Designing a minibinder against an enterococcal VRR-NUC domain

A tryptophan on a beta strand was the landmark of this site on the VRR-NUC domain-containing protein from Enterococcus raffinosus. Nearby lay phenylalanines on other strands, several loops, and a helix bearing leucines and an arginine. The binder was an 82-residue helical miniprotein.

Target sequence: MQIETRKEGATSGDLRKLLENYGGLCWKVDSDAGVPDRFCGLPGWSFFAEVKKQGEEPRPLQRKQIERLHLLGLDAFSIAGKSGLEEFEQEYLANRFEKKEKTEVRLLDYPD

Starting binder sequence: MRFSEEELDARLELYREIFYKLARVLRRELAERGGSEPVRRLLRELEEIERRLDEGIENRDEGMVQVAFQQLIALIQRMKRS

Structure prediction before any mutation:
């Protein structure tokens, strides 16, 4: 029997959930080395993104591929860890799009 | 706007690469939905967009390629909502 273990880094799944909270989509696409592996869409805006571990920077090949996307007029982001996702949300999402809140029971943690 | 023929060719090749990666994902999603008329209509729209992209590449018309790319993105977003 072949072992099928699929682990999605928590930060990659967090990007998808974040975008879905704003009514967006986040597709995993087959990626060449260095190309961000998520295609993301919100109303009127689409972009490529990759989530890296906290403190990680894009490697040279990845930086080159992001620069190529920018030459096409396409936005592309390398997002490092949970703090990177928080910065991305505040800078690009919270002031431009409405977060989708449902009437369902929310499992929000309010530690304070 | 400043660019060389080599820069244009590089941009066009990147558009083509990304376009067909996205189109492949879209086709896979549509195939999973079966062969209903709405799905067949979406496939025909995709084929028209693909023809526009190919024509833009062949004629080195970056504007046409950009339009085709934006049409693909819009089609993906419409499909996800349906």
């Amino acid at each position: 029997m072949q072992i099928e273990t699929r682990k999605e880094g928590a930060t990659s799944g967090d990007l998808r959930k974040l975008l879905e909270n704003y009514g967006g989509l986040c597709w995993k696409v087959d990626s060449d080395a260095g190309v961000p592996d998520r295609f993301c869409g919100l109303p009127g805006w689409s972009f490529f993104a990759e989530v890296k571990k906290q403190g990680e920077e894009p490697r040279p090949l990845q930086r080159k591929q992001i620069e190529r996307l920018h030459l096409l007029g396409l936005d592309a982001f390398s997002i490092a860890g949970k703090s990177g996702l928080e910065e991305f949300e505040q800078e690009y999402l919270a002031n431009r799009f409405e977060k989708k809140e449902k009437t369902e029971v929310r499992l929000l943690d309010y530690p304070d | 706007m400043r660019f060389s023929e080599e820069e244009l060719d590089a941009r066009l090749e990147l558009y083509r690469e990304i376009f067909y990666k996205l189109a492949r994902v879209l086709r896979r999603e549509l195939a999973e939905r079966g062969g209903s008329e709405p799905v067949r209509r979406l496939l025909r729209e995709l084929e028209e967009i693909e023809r526009r992209l190919d024509e833009g590449i062949e004629n080195r018309d970056e504007g046409m390629v950009q339009v085709a790319f934006q049409q693909l993105i819009a089609l993906i977003q419409r499909m996800k909502r349906s």

Nothing here was measured: the structures were predicted, and every outcome came from comparing modelled interfaces. Each candidate was built on, and judged against, the parent sequence, meaning the best design up to that point. Mutated residues belong to the binder, and their contact partners belong to the target.

1. F69Y added a hydroxyl to Phe69, which rested against target Leu74 from the binder's third helix. Predicted binding was essentially unchanged, so the parent sequence stayed. The candidate could not be placed reliably, but keeping the aromatic ring may have been enough to preserve the packing.

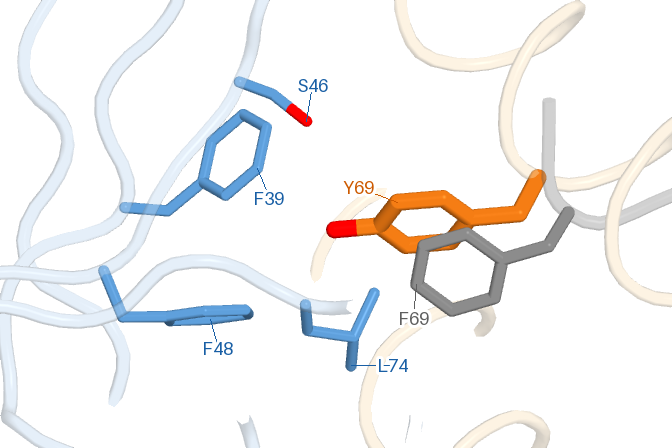
F69Y beside target Phe39, Ser46, Phe48 and Leu74, with the old side chain gray, the new one orange and target residues blue. Each close-up shows one of several predicted models, with close polar atoms joined by dashes; a bond that most other predictions lack is treated as absent in the text.

2. L14R and L22I came together in the first helix, where Leu14 lay against target Arg68, Leu69 and Leu72, and Leu22 against Phe39. The pair was predicted to bind more weakly and was dropped. Its position on the target was uncertain. An arginine facing Arg68 could have been repelled, or the branching of isoleucine could have fitted poorly, and the two effects were not separable.

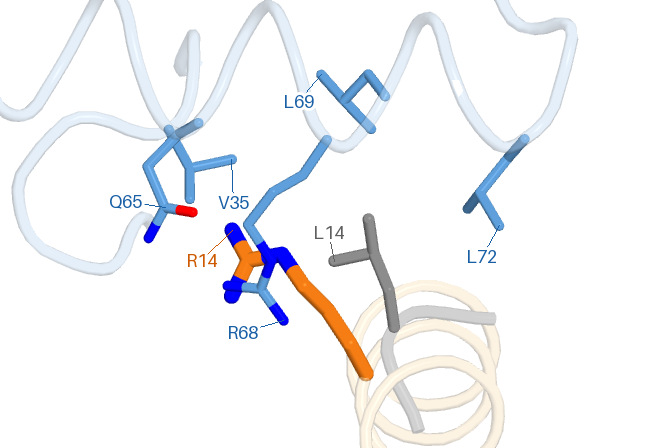
L14R near target Val35, Gln65, Arg68, Leu69 and Leu72, with the variant laid onto the earlier design's pose.

3. L22F and L26R replaced the leucines touching target Phe39 and Trp27, respectively. The calculation disfavored the combination, which was set aside without a dependable model of its contacts. Extra bulk at 22 or a charge on the greasy contact at 26 could have been responsible.

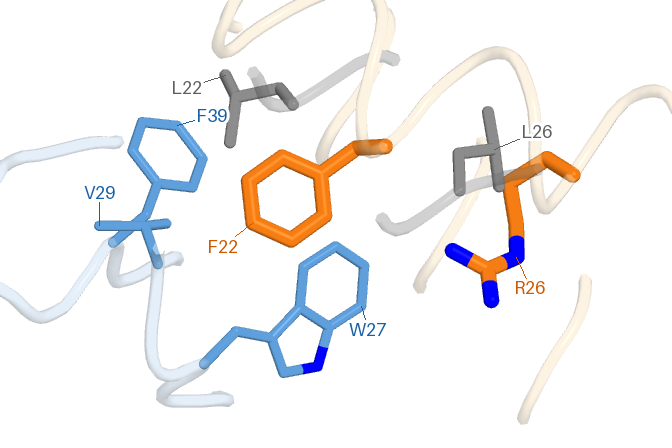
L22F and L26R with target Trp27, Val29 and Phe39.

4. I76K put lysine in place of Ile76, a third-helix residue that leaned on target Trp27. The modelled interface deteriorated, and isoleucine was retained. No trustworthy arrangement emerged, though covering a charged amine at a nonpolar contact would plausibly have been costly.

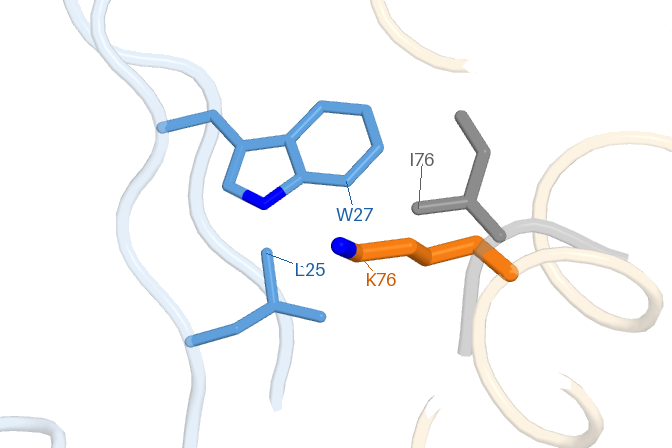
I76K near target Leu25 and Trp27, superimposed on the earlier design's pose.

5. L14A and E29A trimmed Leu14, which met target Arg68, Leu69 and Leu72, and Glu29, which lay against Trp27. Computed binding went down, and neither was kept. The docking was unclear. Alanine probably left too little surface for packing, at one position or both.

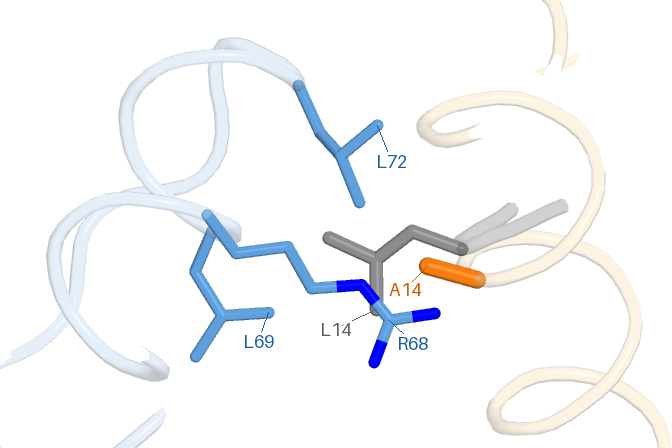
L14A opposite target Arg68, Leu69 and Leu72.

6. V25T exchanged Val25, another neighbor of target Trp27, for a polar residue of similar shape. The calculation showed no real preference, leaving valine in place. Threonine's contacts were unresolved, but its remaining methyl group may have served about as well.

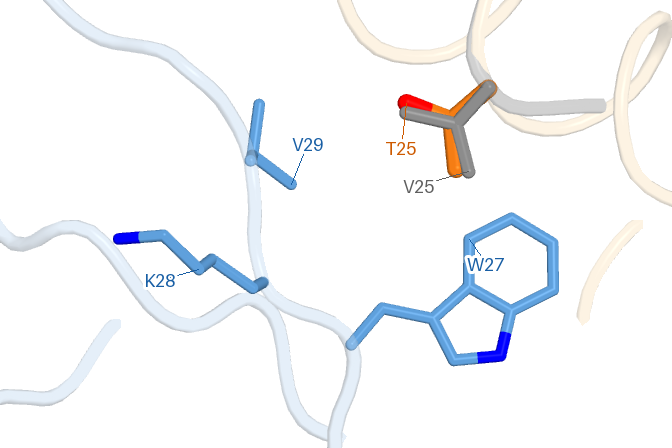
V25T alongside target Trp27, Lys28 and Val29.

7. L26Y offered target Trp27 an aromatic ring where Leu26 had touched it. This was expected to hurt binding and went no further. The model settled on no convincing placement, so I could only suspect that tyrosine was too large or too polar for the space.

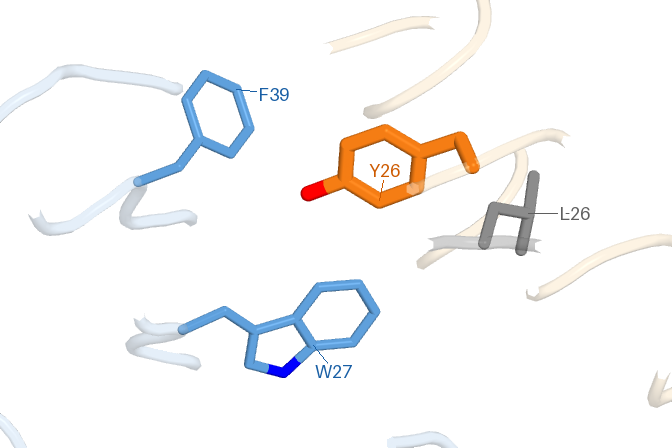
L26Y with target Trp27 and Phe39.

8. L22F was now tried alone, replacing the leucine against target Phe39. Predicted binding was again weaker, so Leu22 stayed. This mutation could therefore have accounted for candidate 3, leaving the effect of L26R unknown. With no firm geometry to inspect, a poor fit for the rigid ring remained an inference.

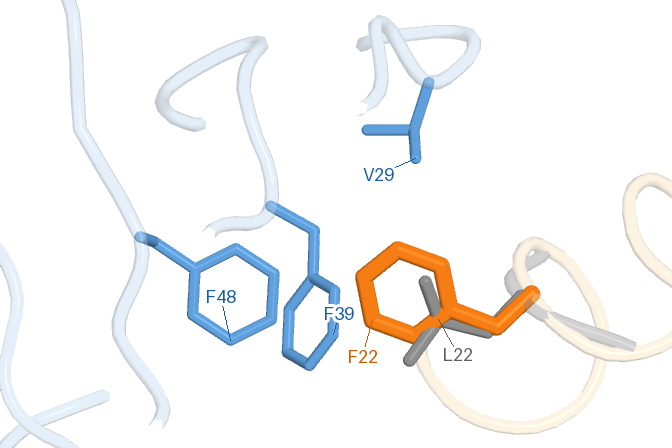
L22F near target Val29, Phe39 and Phe48, overlaid on the earlier design's pose.

9. Y15E replaced Tyr15, which both rested on target Leu72 and hydrogen-bonded to its backbone. The mutation was disfavored by the calculation and discarded. Its contacts could not be trusted, but glutamate had no ring to cover the leucine and, when charged, could not donate a hydrogen bond to a carbonyl.

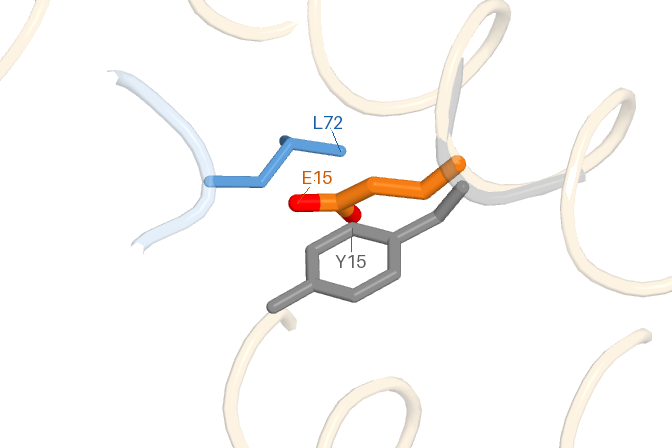
Y15E by target Leu72, with the variant placed on the earlier design's pose.

10. K80A shortened Lys80, which touched target Leu25 near the end of the third helix. The candidate was predicted to bind more tightly and became the parent sequence. Alanine still reached Leu25, and binder Val25 gained a contact with target Val29. Removing a flexible, charged chain from beside a hydrophobic residue may have let the helices settle more comfortably.

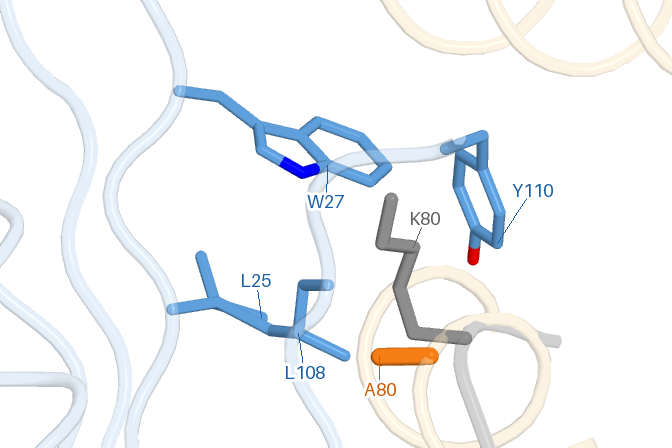
K80A with target Leu25, Trp27, Leu108 and Tyr110.

11. I76N swapped in asparagine for Ile76, which in this parent sequence touched both target Trp27 and Phe39. Computed binding fell sharply, and the mutation was rejected. No reliable complex was obtained. Together with I76K, this suggested that the aromatic pair needed a nonpolar partner, since even an uncharged amide was a poor substitute.

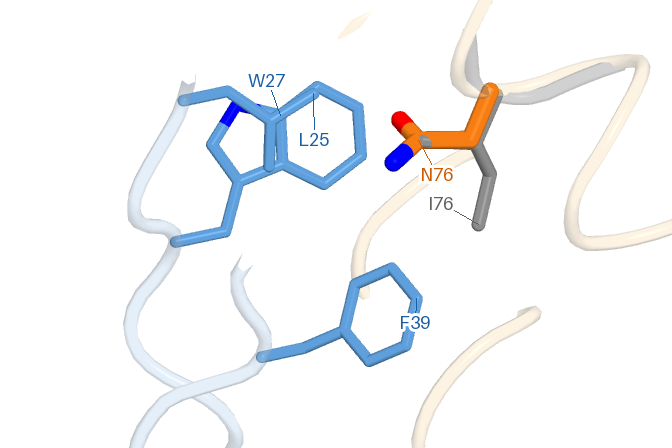
I76N near target Leu25, Trp27 and Phe39, set onto the earlier design's pose.

12. K21M and D54R changed Lys21, which formed a salt bridge with target Asp32, and Asp54, a second-helix residue with no consistent target contact. The modelled interface improved, and both were carried forward. Met21 lay across Val29, Asp30, Ser31 and Phe48, while Arg54 likewise found no steady partner. Binder Tyr15 lost its hydrogen bond to the Leu72 backbone. Methionine's packing may have outweighed the lost polar interactions, although neither mutation was tested alone.

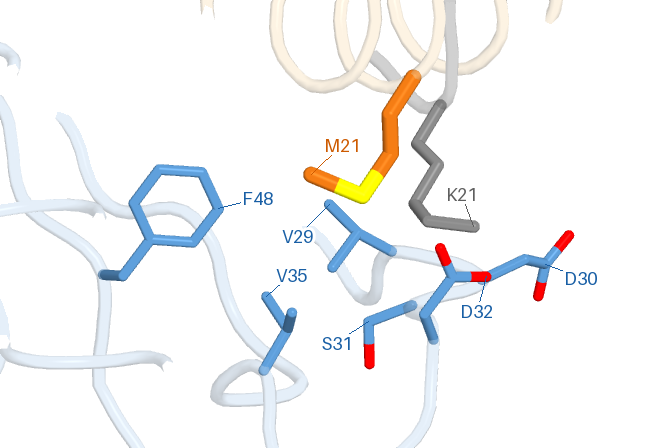
K21M among target Val29, Asp30, Ser31, Asp32, Val35 and Phe48.

13. R11E and E17N altered Arg11, which only grazed target Leu72, and Glu17, which sat near the like-charged Asp32 but formed a salt bridge with Arg68. The candidate was predicted to bind much more weakly and was abandoned. Its placement was doubtful. Losing the salt bridge might have cost more than relieving the repulsion saved, but the charge reversal at 11 could also have contributed.

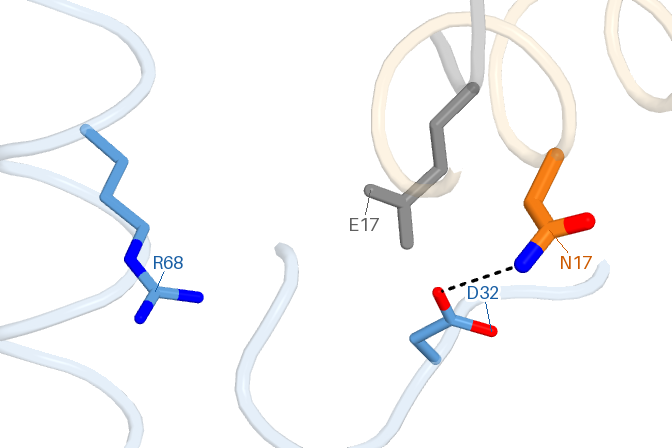
E17N with target Asp32 and Arg68.

14. Q77F replaced Gln77, which touched target Gly44 and hydrogen-bonded to Ser46. Computed binding declined, so glutamine remained. The ring did find Leu25, Gly41, Ser46 and Tyr110, and binder Arg11 gained packing on Leu72, but binder Ala80 lost Leu25. The new hydrophobic contacts apparently failed to repay the missing hydrogen bond and the displaced packing.

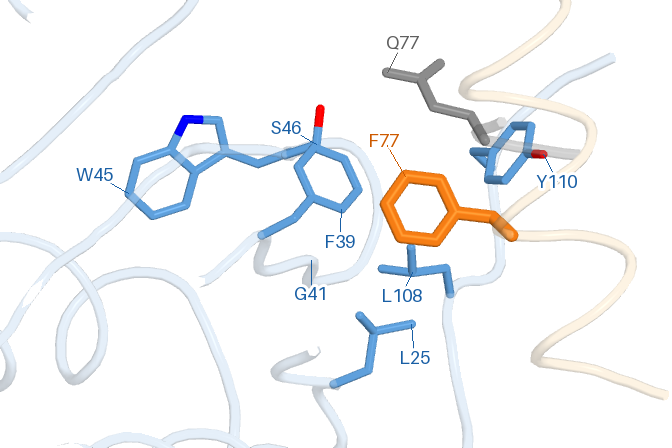
Q77F amid target Leu25, Phe39, Gly41, Trp45, Ser46, Leu108 and Tyr110.

15. R81F changed Arg81, which barely brushed target Pro43 from the end of the third helix. The calculation strongly favored it, making this the new parent sequence. Phe81 spread over Gly24, Leu25, Gly41, Leu42 and Pro43. Glycines leave the backbone exposed, which probably gave the flat ring a close-fitting seat. Elsewhere, binder Ile18 reached Val35, Gln77 hydrogen-bonded to the Gly44 backbone, and Glu17 no longer crowded Asp32. In exchange, Ala80 left Leu25, and binder Arg28 lost a hydrogen bond to the backbone of target Lys28.

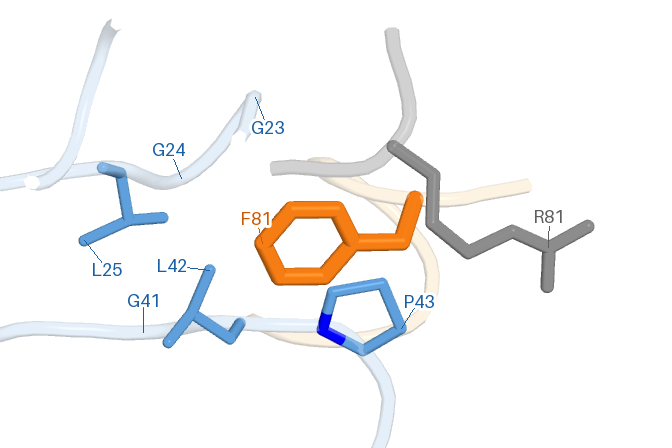
R81F with target Gly23, Gly24, Leu25, Gly41, Leu42 and Pro43.

16. F81L put leucine where Phe81 had covered target Gly24, Leu25, Gly41, Leu42 and Pro43. The modelled interface deteriorated markedly, and phenylalanine was kept. Leucine only skimmed Gly23, Gly24, Leu42 and Pro43. Binder Ala80 regained Leu25, but the Ile18 contact with Val35 and the Gln77 bond to Gly44 disappeared. Hydrophobicity alone seemed insufficient here, pointing to the ring's reach and flat shape.

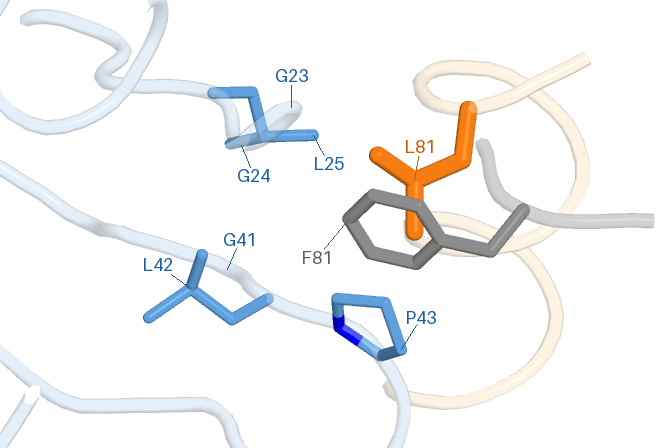
F81L with target Gly23, Gly24, Leu25, Gly41, Leu42 and Pro43.

The best design overall was candidate 15, carrying K21M, D54R, K80A and R81F. It had a confidently modelled interface and was predicted to bind far more tightly than the starting binder.

Final binder sequence: MRFSEEELDARLELYREIFYMLARVLRRELAERGGSEPVRRLLRELEEIERRLREGIENRDEGMVQVAFQQLIALIQRMAFS

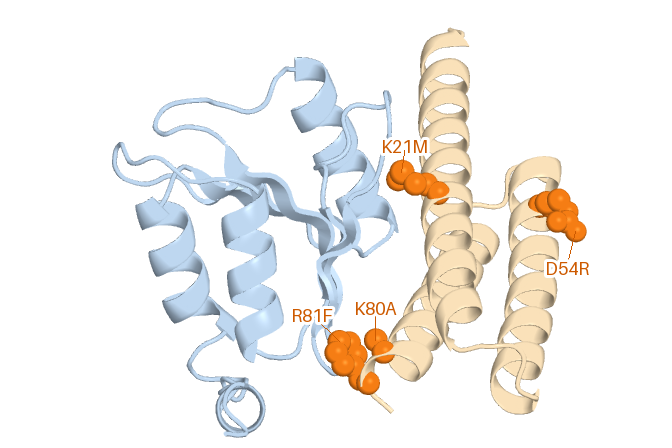
The whole final complex, with the target pale blue, the binder pale orange and side chains that differ from the start as orange spheres.

The predictions favored a largely nonpolar cover for target Trp27 and Phe39, built from binder Leu22, Val25, Leu26, Ile73, Ile76 and Met79. Leucine was preferred to aromatic rings at 22 and 26, isoleucine was preferred to polar residues at 76, and 25 tolerated threonine. Against the target helix, the models retained Leu14, Tyr15 and a ring at 69, with Tyr15 finally hydrogen-bonding to the Arg68 backbone and Glu7 pairing with that arginine's charge.

At the end of the third helix, the calculation favored phenylalanine at 81 on the glycine-rich patch, a small residue at 80, and glutamine at 77 to hydrogen-bond with Ser46 and the neighboring backbone. Methionine at 21 looked useful, though it was only seen together with D54R. The predictions argued against polar side chains at 76, glutamate at 15, rings at 22, 26 or 77, and a smaller aliphatic residue at 81. Changes at 11, 14, 17 and 29 also deserved caution, but were disfavored only in pairs.